# Fitting a nanobody to a bacterial glyoxalase

How do you grip a surface where oily side chains sit among charged ones? Our site on a bacterial glyoxalase poses that problem: covering hydrocarbon can pay, but burying a charge without a partner costs.

The target: MKFSPEIYTSKLEESKEFYTRNLGFEIVKELEGYIVLSHPKYPEYEIQFCIPNSPFVKPIFHPEFRGPGLLFQFEVEDVEIEWRKFSDQKGEIVLELCSEPVNGKHFTLMDPNGILIDLVEFEK

The starting nanobody: QVQLQESGGGLVQAGGSLRLSCAVSGSTSSIAFMDWYRQAPGKQRELVASLSSDGDTNYADSVKGRFTITRDNAKNTVYLQMNSLKPEDTAVYYCHAVDMPTRDIRDADEYWGQGTQVTVSS

A model of the two together, with the target as the first chain:
Amino acid sequence: MKFSPEIYTSKLEESKEFYTRNLGFEIVKELEGYIVLSHPKYPEYEIQFCIPNSPFVKPIFHPEFRGPGLLFQFEVEDVEIEWRKFSDQKGEIVLELCSEPVNGKHFTLMDPNGILIDLVEFEK
Amino acid sequence: QVQLQESGGGLVQAGGSLRLSCAVSGSTSSIAFMDWYRQAPGKQRELVASLSSDGDTNYADSVKGRFTITRDNAKNTVYLQMNSLKPEDTAVYYCHAVDMPTRDIRDADEYWGQGTQVTVSS
Repeated sequence: MKFSPEIYTSKLEESKEFYTRNLGFEIVKELEGYIVLSHPKYPEYEIQFCIPNSPFVKPIFHPEFRGPGLLFQFEVEDVEIEWRKFSDQKGEIVLELCSEPVNGKHFTLMDPNGILIDLVEFEK
Repeated sequence: QVQLQESGGGLVQAGGSLRLSCAVSGSTSSIAFMDWYRQAPGKQRELVASLSSDGDTNYADSVKGRFTITRDNAKNTVYLQMNSLKPEDTAVYYCHAVDMPTRDIRDADEYWGQGTQVTVSS
């Protein structure tokens, strides 16, 4: 079984730029109104974006994602190294690097669709 | 390989009609969608009409009831019948096809015609 989230959004270009620039995703397929991104180190990790009201799909797939309430968590080996990559990009950061008693050390971005992106290092 | 060639554009008075044609050639057996898009100066390209291989149609709200997409399989041609034309319909109209040989969107290819100008005078 393969699991691939698809987000219906009017913000395709913004989403493409966010995930390729910030998270290392690359374009796998791009058609009018539709994109597939994958990660070159983990190619089974795909994220898809499609315009609302796409002519390629049935009406149940037409509504736009309305965020919030969705989080994508990325477990990383060294969250401080990841944090230094984003230190100058304050507009995308919604929680600065911090330690929490039960969740380890993390920081959080927000994507163009209101999806939270949590980069986290858990204690060994 | 799929090639698309539009024809039938031109100048028409408001309230008039035009029929656009899109001749389709090449390897057409796995085409899943045939579509018309339009782009007015300074605006984003927008879907006008879509026709699936199963015969389902989809229309932009701005053209519903005025435009009809159809296909003639014997001629490998897709049509856009445009009635009750308005100055707002002035645009370059593009034929578009989506080929899906494996039914997996990751293997899909899309093809565009070069466009045909439609000008609706008031």

Every structure and binding outcome here comes from computer modelling, with nothing measured. Numbering runs sequentially along each chain, without an antibody scheme.

Initially, the binder's Phe33 and Val98 meet target Phe56, while its Ile105 meets target Leu31 and Tyr34. Its Tyr37, Arg45, Glu110 and Trp112 surround target Glu32. Each round alters the binder in the incumbent, our best design so far.

## Round 1

With aspartate in place of Phe33, serine for Asp35 and serine for Glu110, the mutant should bind less avidly than the incumbent. Its position on the target is uncertain. Plausibly, it misses the ring that Phe33, in CDR1, lays against target Phe56.

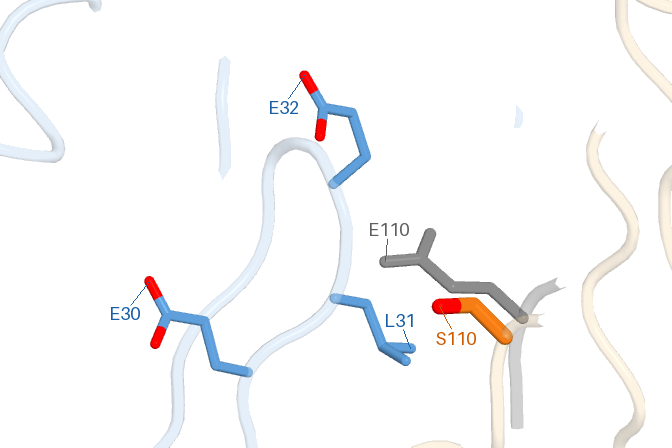
Serine replacing Glu110 near target Leu31 and Glu32, with old side chains gray, new ones orange and target residues blue. Here and below, any dashes link polar atoms that lie close in one sampled model; only those that persist from model to model count as bonds in the text.

## Round 2

Next come leucine in place of Phe33, glycine for Asp35 and phenylalanine for Arg106. Benchmarked against the incumbent, predicted binding ranks about equal. Leu33 covers target Pro55 and Phe56. In CDR3, Phe106 trades a salt bridge with target Glu46 for contact with target Val28 and Val36, perhaps an even exchange.

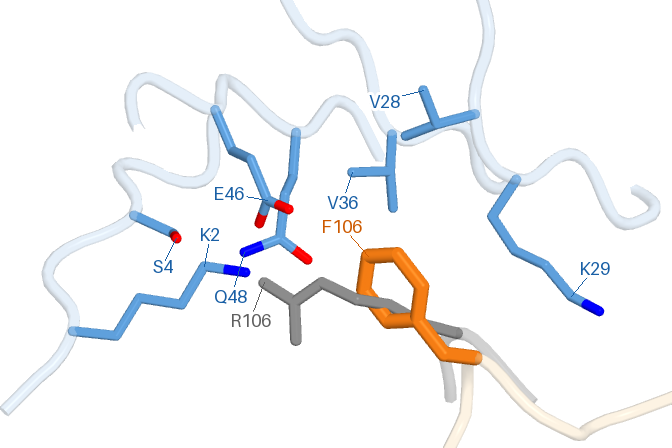
Phenylalanine replacing Arg106 near target Val28, Val36 and Glu46.

## Round 3

With tyrosine in place of Asn58, threonine for Ile105 and isoleucine for Arg106, the predicted hold loosens. No reliable arrangement emerges, but threonine offers less hydrocarbon for target Leu31 and Tyr34, which may matter.

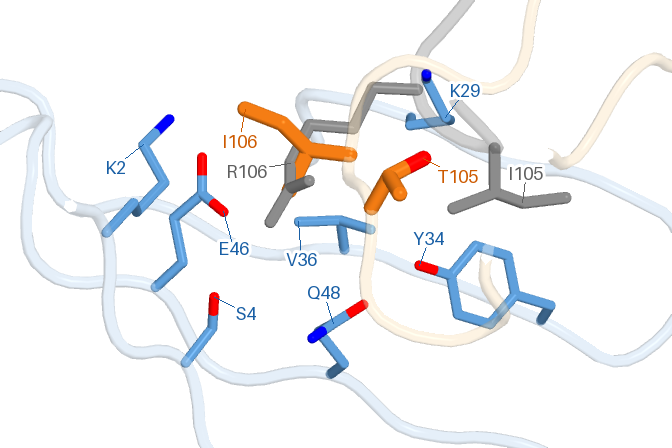
Isoleucine replacing Arg106 and threonine replacing Ile105 near target Tyr34 and Glu46.

## Round 4

Under arginine in place of Asp56, valine for Ile105 and phenylalanine for Glu110, computed affinity drops sharply. The docking is unresolved. The binder's Asp56 has no lasting contact to lose, so suspicion falls on shortening residue 105 or crowding target Glu32 with a ring.

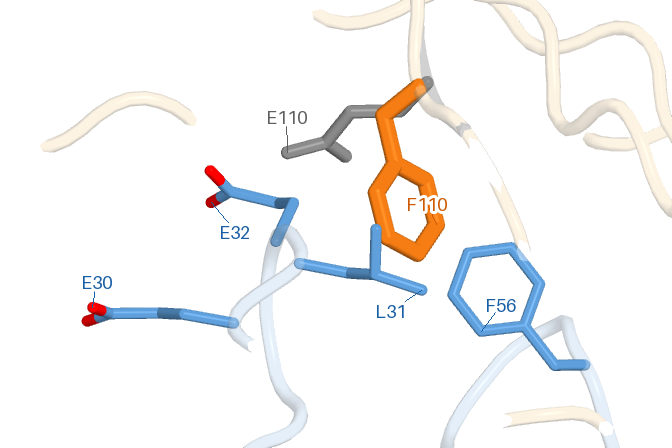
Phenylalanine replacing Glu110, laid onto the earlier pose, near target Leu31 and Glu32.

## Round 5

The thing to know about tyrosine in place of Phe33, valine for Asp35 and proline for Glu110 is that they leave the predicted interaction about the same. Tyr33 adds a hydrogen bond to the backbone of target Phe56. Pro110 keeps target Leu31 but releases Glu32, so gain and loss may cancel.

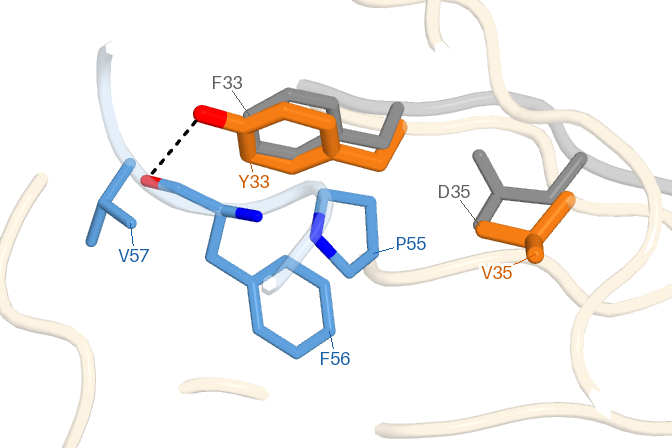
Tyrosine replacing Phe33 and valine replacing Asp35 near target Pro55 and Phe56.

## Round 6

Carrying asparagine in place of Arg106, tryptophan for Ala108 and methionine for Glu110, this mutant should bind far less avidly. The model cannot place it securely. Ala108 bonds to target Lys29 through its own backbone, and such close quarters may not suit tryptophan.

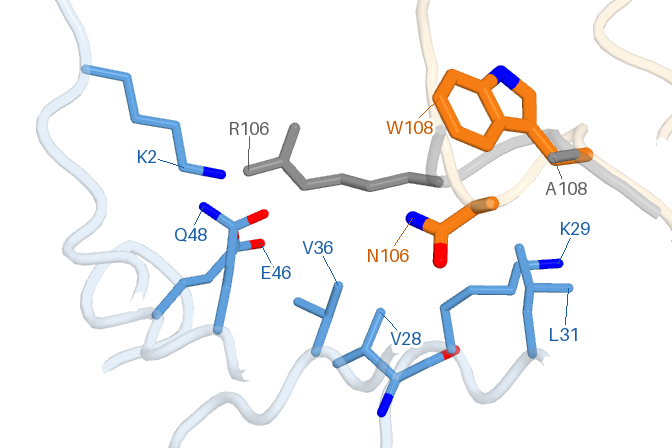
Asparagine replacing Arg106 and tryptophan replacing Ala108, laid onto the earlier pose, near target Lys29 and Glu46.

## Round 7

Now take serine in place of Asp56, arginine for Ile105 and leucine for Asp109. Against the incumbent, predicted binding ranks level. Arg105 leaves target Leu31, but lies against Tyr34 and Phe56 and pairs with Glu6. Its long stem seemingly substitutes for isoleucine's hydrocarbon.

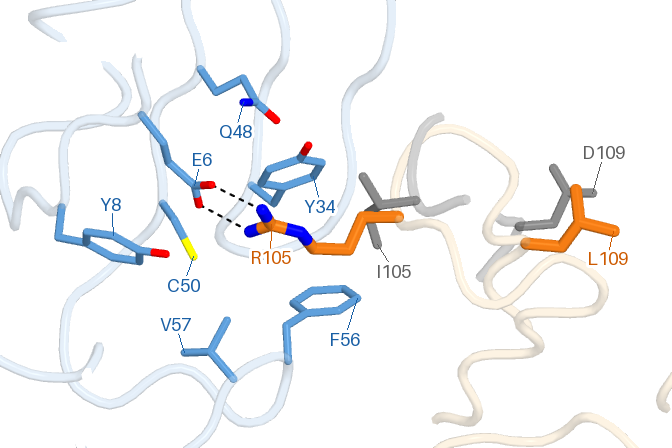
Arginine replacing Ile105 and leucine replacing Asp109, with target Glu6, Tyr34 and Phe56.

## Round 8

With isoleucine in place of Met100, serine for Thr102 and aspartate for Glu110, the modelled hold is essentially unchanged. The first two positions make no persistent contact, and Asp110 retains both target Leu31 and the hydrogen bond to the Glu32 backbone.

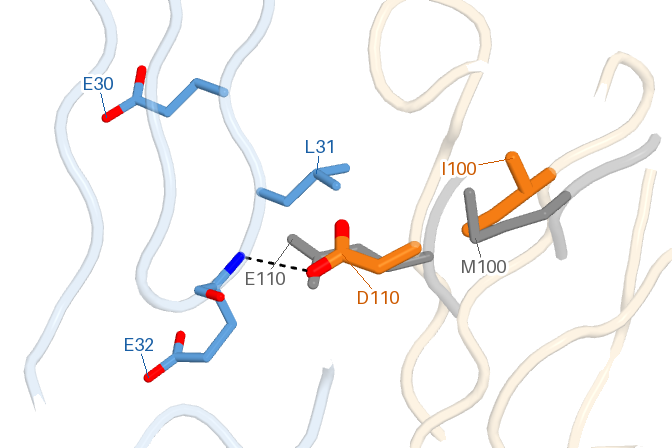
Aspartate replacing Glu110 and isoleucine replacing Met100, with target Leu31 and Glu32.

## Round 9

Under arginine in place of His96, threonine for Arg106 and glutamine for Asp107, predicted affinity holds steady. Arg96 reaches target Phe56 and the Glu32 backbone, possibly offsetting the lost salt bridges to target Glu32 and Glu46.

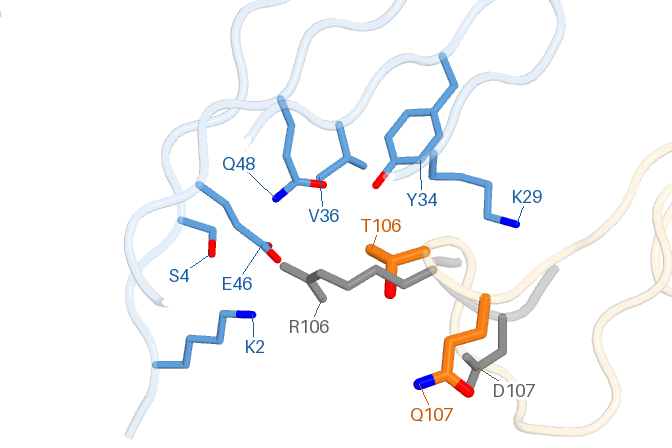
Threonine replacing Arg106 and glutamine replacing Asp107 near target Lys29 and Glu46.

## Round 10

What to know about valine in place of Phe33, arginine for Ala108 and methionine for Glu110 is that they greatly weaken the predicted interaction. Without a trustworthy complex, we can only infer why: valine has less reach toward target Phe56, and arginine brings positive charge near target Lys29.

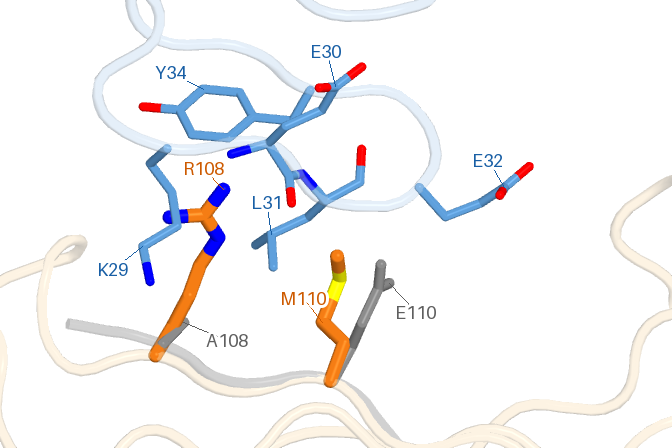
Methionine replacing Glu110 and arginine replacing Ala108, laid onto the earlier pose, near target Lys29 and Glu32.

## Round 11

With glutamine in place of Asn58, leucine for Val98 and phenylalanine for Ile105, the mutant should bind more avidly. Gln58, in CDR2, settles onto target Pro55, and Leu98 stays on target Phe56. Phe105 gives up target Leu31 but spans Tyr34, Phe56 and Val57, an oily patch suited to a ring. All three carry forward in the new incumbent, sharing the credit.

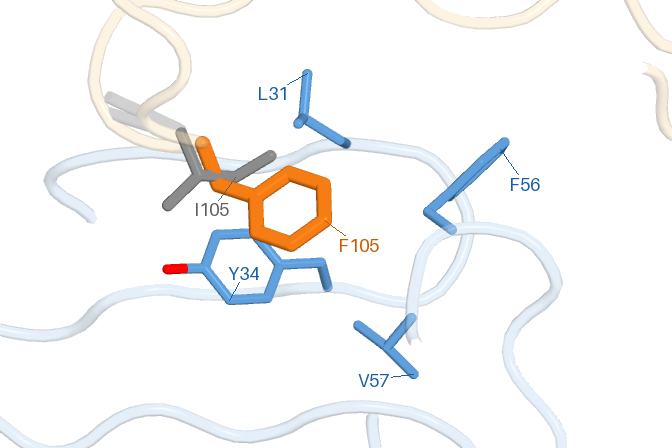
Phenylalanine replacing Ile105 among target Leu31, Tyr34, Phe56 and Val57.

## Round 12

Consider leucine in place of Ser50, tyrosine for Gln58 and serine for Asp104. Benchmarked against the incumbent, this variant ranks higher for predicted binding, and we keep all three. Leu50 extends its position's reach from target Pro55 to Phe56. Tyr58 rests on that proline, a favorable partner for aromatic rings, while Ser104 stays clear. Tyr58 also appears in round 3, so its companions evidently matter.

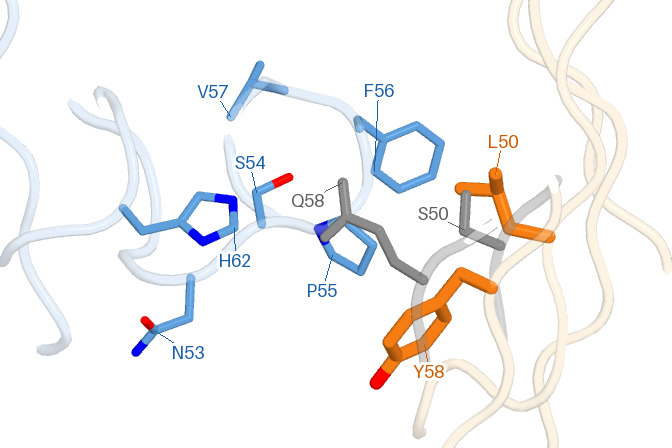
Tyrosine replacing Gln58 and leucine replacing Ser50 near target Pro55 and Phe56.

## Round 13

With glutamine in place of Phe33, leucine for Phe105 and leucine for Arg106, the predicted hold loosens greatly. The geometry is uncertain, but two rings that touch target Phe56 disappear, along with the charge that pairs with target Glu46.

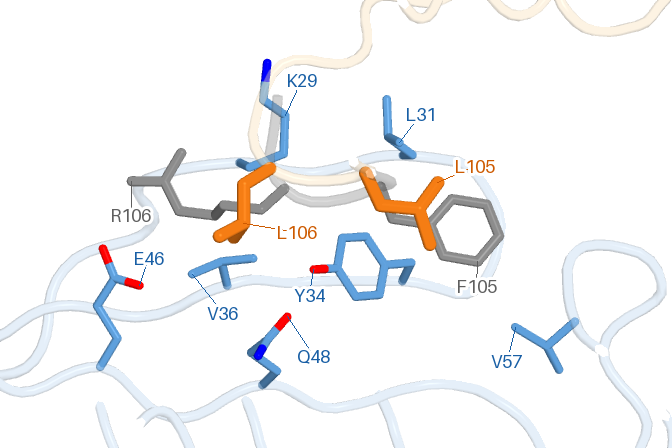
Leucine replacing both Phe105 and Arg106 near target Tyr34, Glu46 and Val57.

## Round 14

Under alanine in place of Asp35, phenylalanine for His96 and tryptophan for Asp107, computed affinity goes up. Ala35 withdraws a carboxylate from target Phe56 while Phe96 brings a ring against it, probably a better chemical match. The binder's Phe105 adds target Leu31, and Trp107 only grazes target Lys29. This becomes the incumbent.

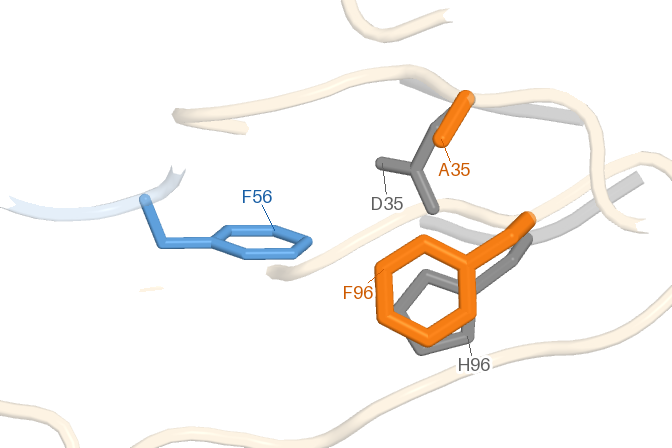
Alanine replacing Asp35 and phenylalanine replacing His96 near target Phe56.

## Round 15

The point about serine in place of Phe96, glycine for Phe105 and phenylalanine for Ala108 is that they severely weaken the predicted interaction. Positions 96 and 105 lose their contacts, the binder shifts, and its Tyr37 and Arg45 release target Glu32. Phe108 finds target Lys29, Leu31 and Tyr34, apparently too little compensation.

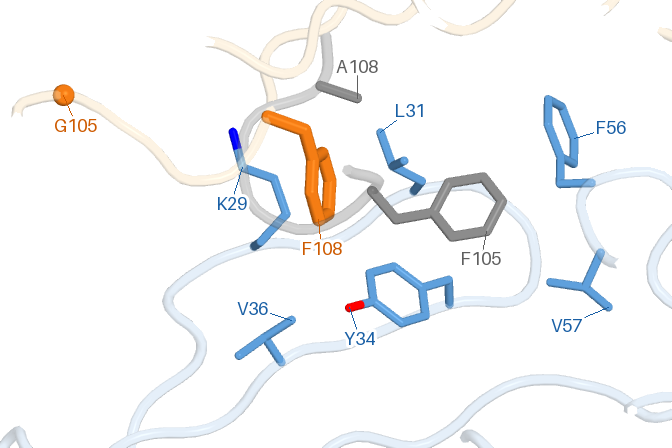
Phenylalanine replacing Ala108 and glycine replacing Phe105 near target Leu31, Tyr34 and Phe56.

## Round 16

Given isoleucine in place of Leu50, isoleucine for Tyr58 and tryptophan for Glu110, the mutant should bind much less avidly. Ile50 keeps its contacts, but Ile58 merely brushes target Pro55. Trp110 lacks the hydrogen bond to the target Glu32 backbone, and its bulk may explain why framework Tyr37 and Arg45 let go of that glutamate.

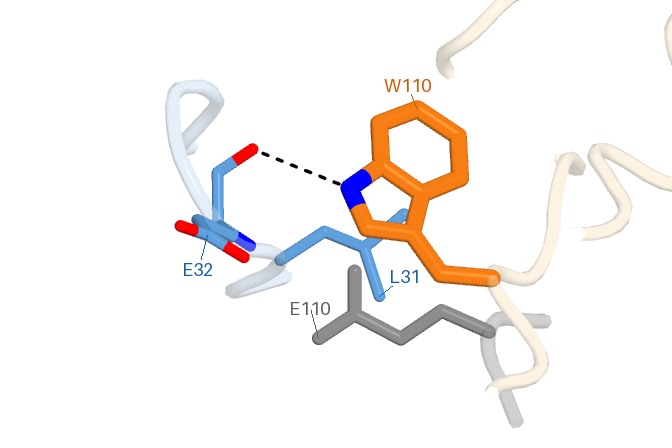
Tryptophan replacing Glu110 beside target Leu31 and Glu32.

## Round 17

Here we have lysine in place of Leu50, valine for Tyr58 and tryptophan for Phe105. Compared with the incumbent, predicted binding ranks far lower, and no dependable complex forms in the model. Lysine may put charge against target Pro55 and Phe56, and tryptophan may overfill phenylalanine's space.

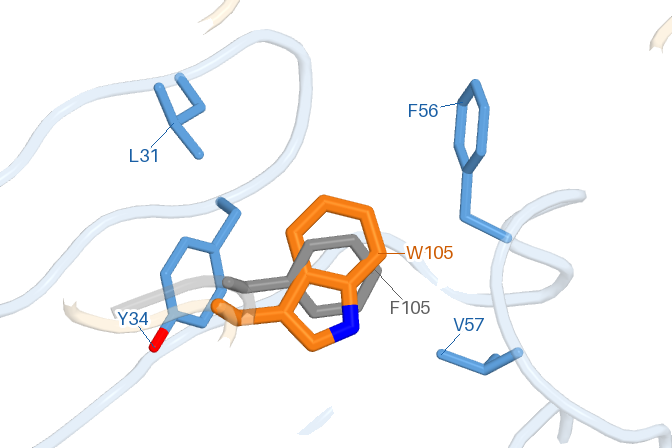
Tryptophan replacing Phe105 among target Leu31, Tyr34, Phe56 and Val57.

## Round 18

With glycine in place of Leu50, histidine for Tyr58 and glycine for Asp109, the predicted hold slackens drastically. Placement is again doubtful. Likely costs are thinner cover over target Pro55 and Phe56, and losing the salt bridge that the incumbent's Asp109 makes with target Lys29.

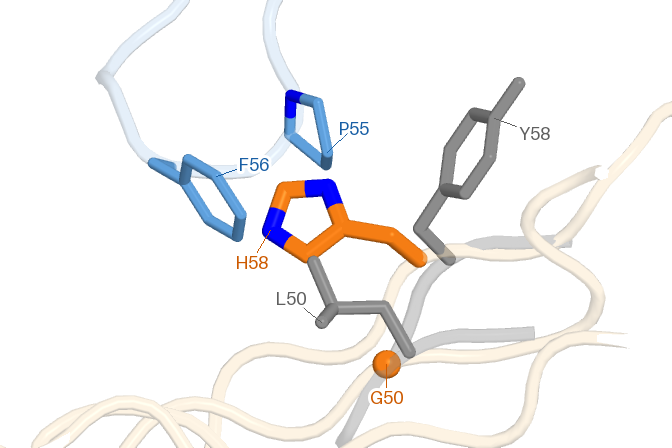
Glycine replacing Leu50 and histidine replacing Tyr58 near target Pro55 and Phe56.

## What this target wants

The best design comes from round 14 and includes the gains of rounds 11 and 12. It is predicted to bind far better than the start, with moderate confidence in its interface.

Its sequence: QVQLQESGGGLVQAGGSLRLSCAVSGSTSSIAFMAWYRQAPGKQRELVALLSSDGDTYYADSVKGRFTITRDNAKNTVYLQMNSLKPEDTAVYYCFALDMPTRSFRWADEYWGQGTQVTVSS

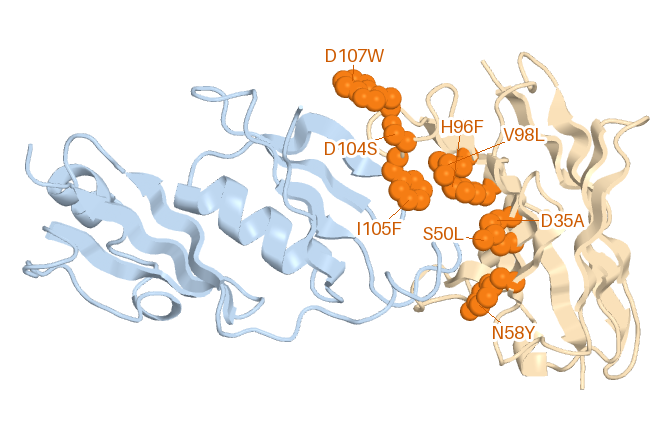
The final complex, with target pale blue, binder pale orange and side chains that differ from the start as orange spheres.

Since substitutions always arrive together, single-position lessons are inferences. The predictions favor a hydrophobic enclosure for target Pro55 and Phe56: binder rings at 33, 58, 96 and 105, leucines at 47, 50 and 98, and a small, neutral residue at 35. The binder's Phe105 ties this patch to target Leu31 and Tyr34.

Around it, they favor keeping binder Tyr37, Arg45 and Trp112 on target Glu32, with glutamate or aspartate at 110 bonding to its backbone. The binder's Asp109 and Arg106 pair with target Lys29 and Glu46, though Arg106 looks replaceable.

They argue against small or strongly polar residues at binder position 33, shrinking 105, stripping cover from 50 and 58, and adding bulk at 108 or 110.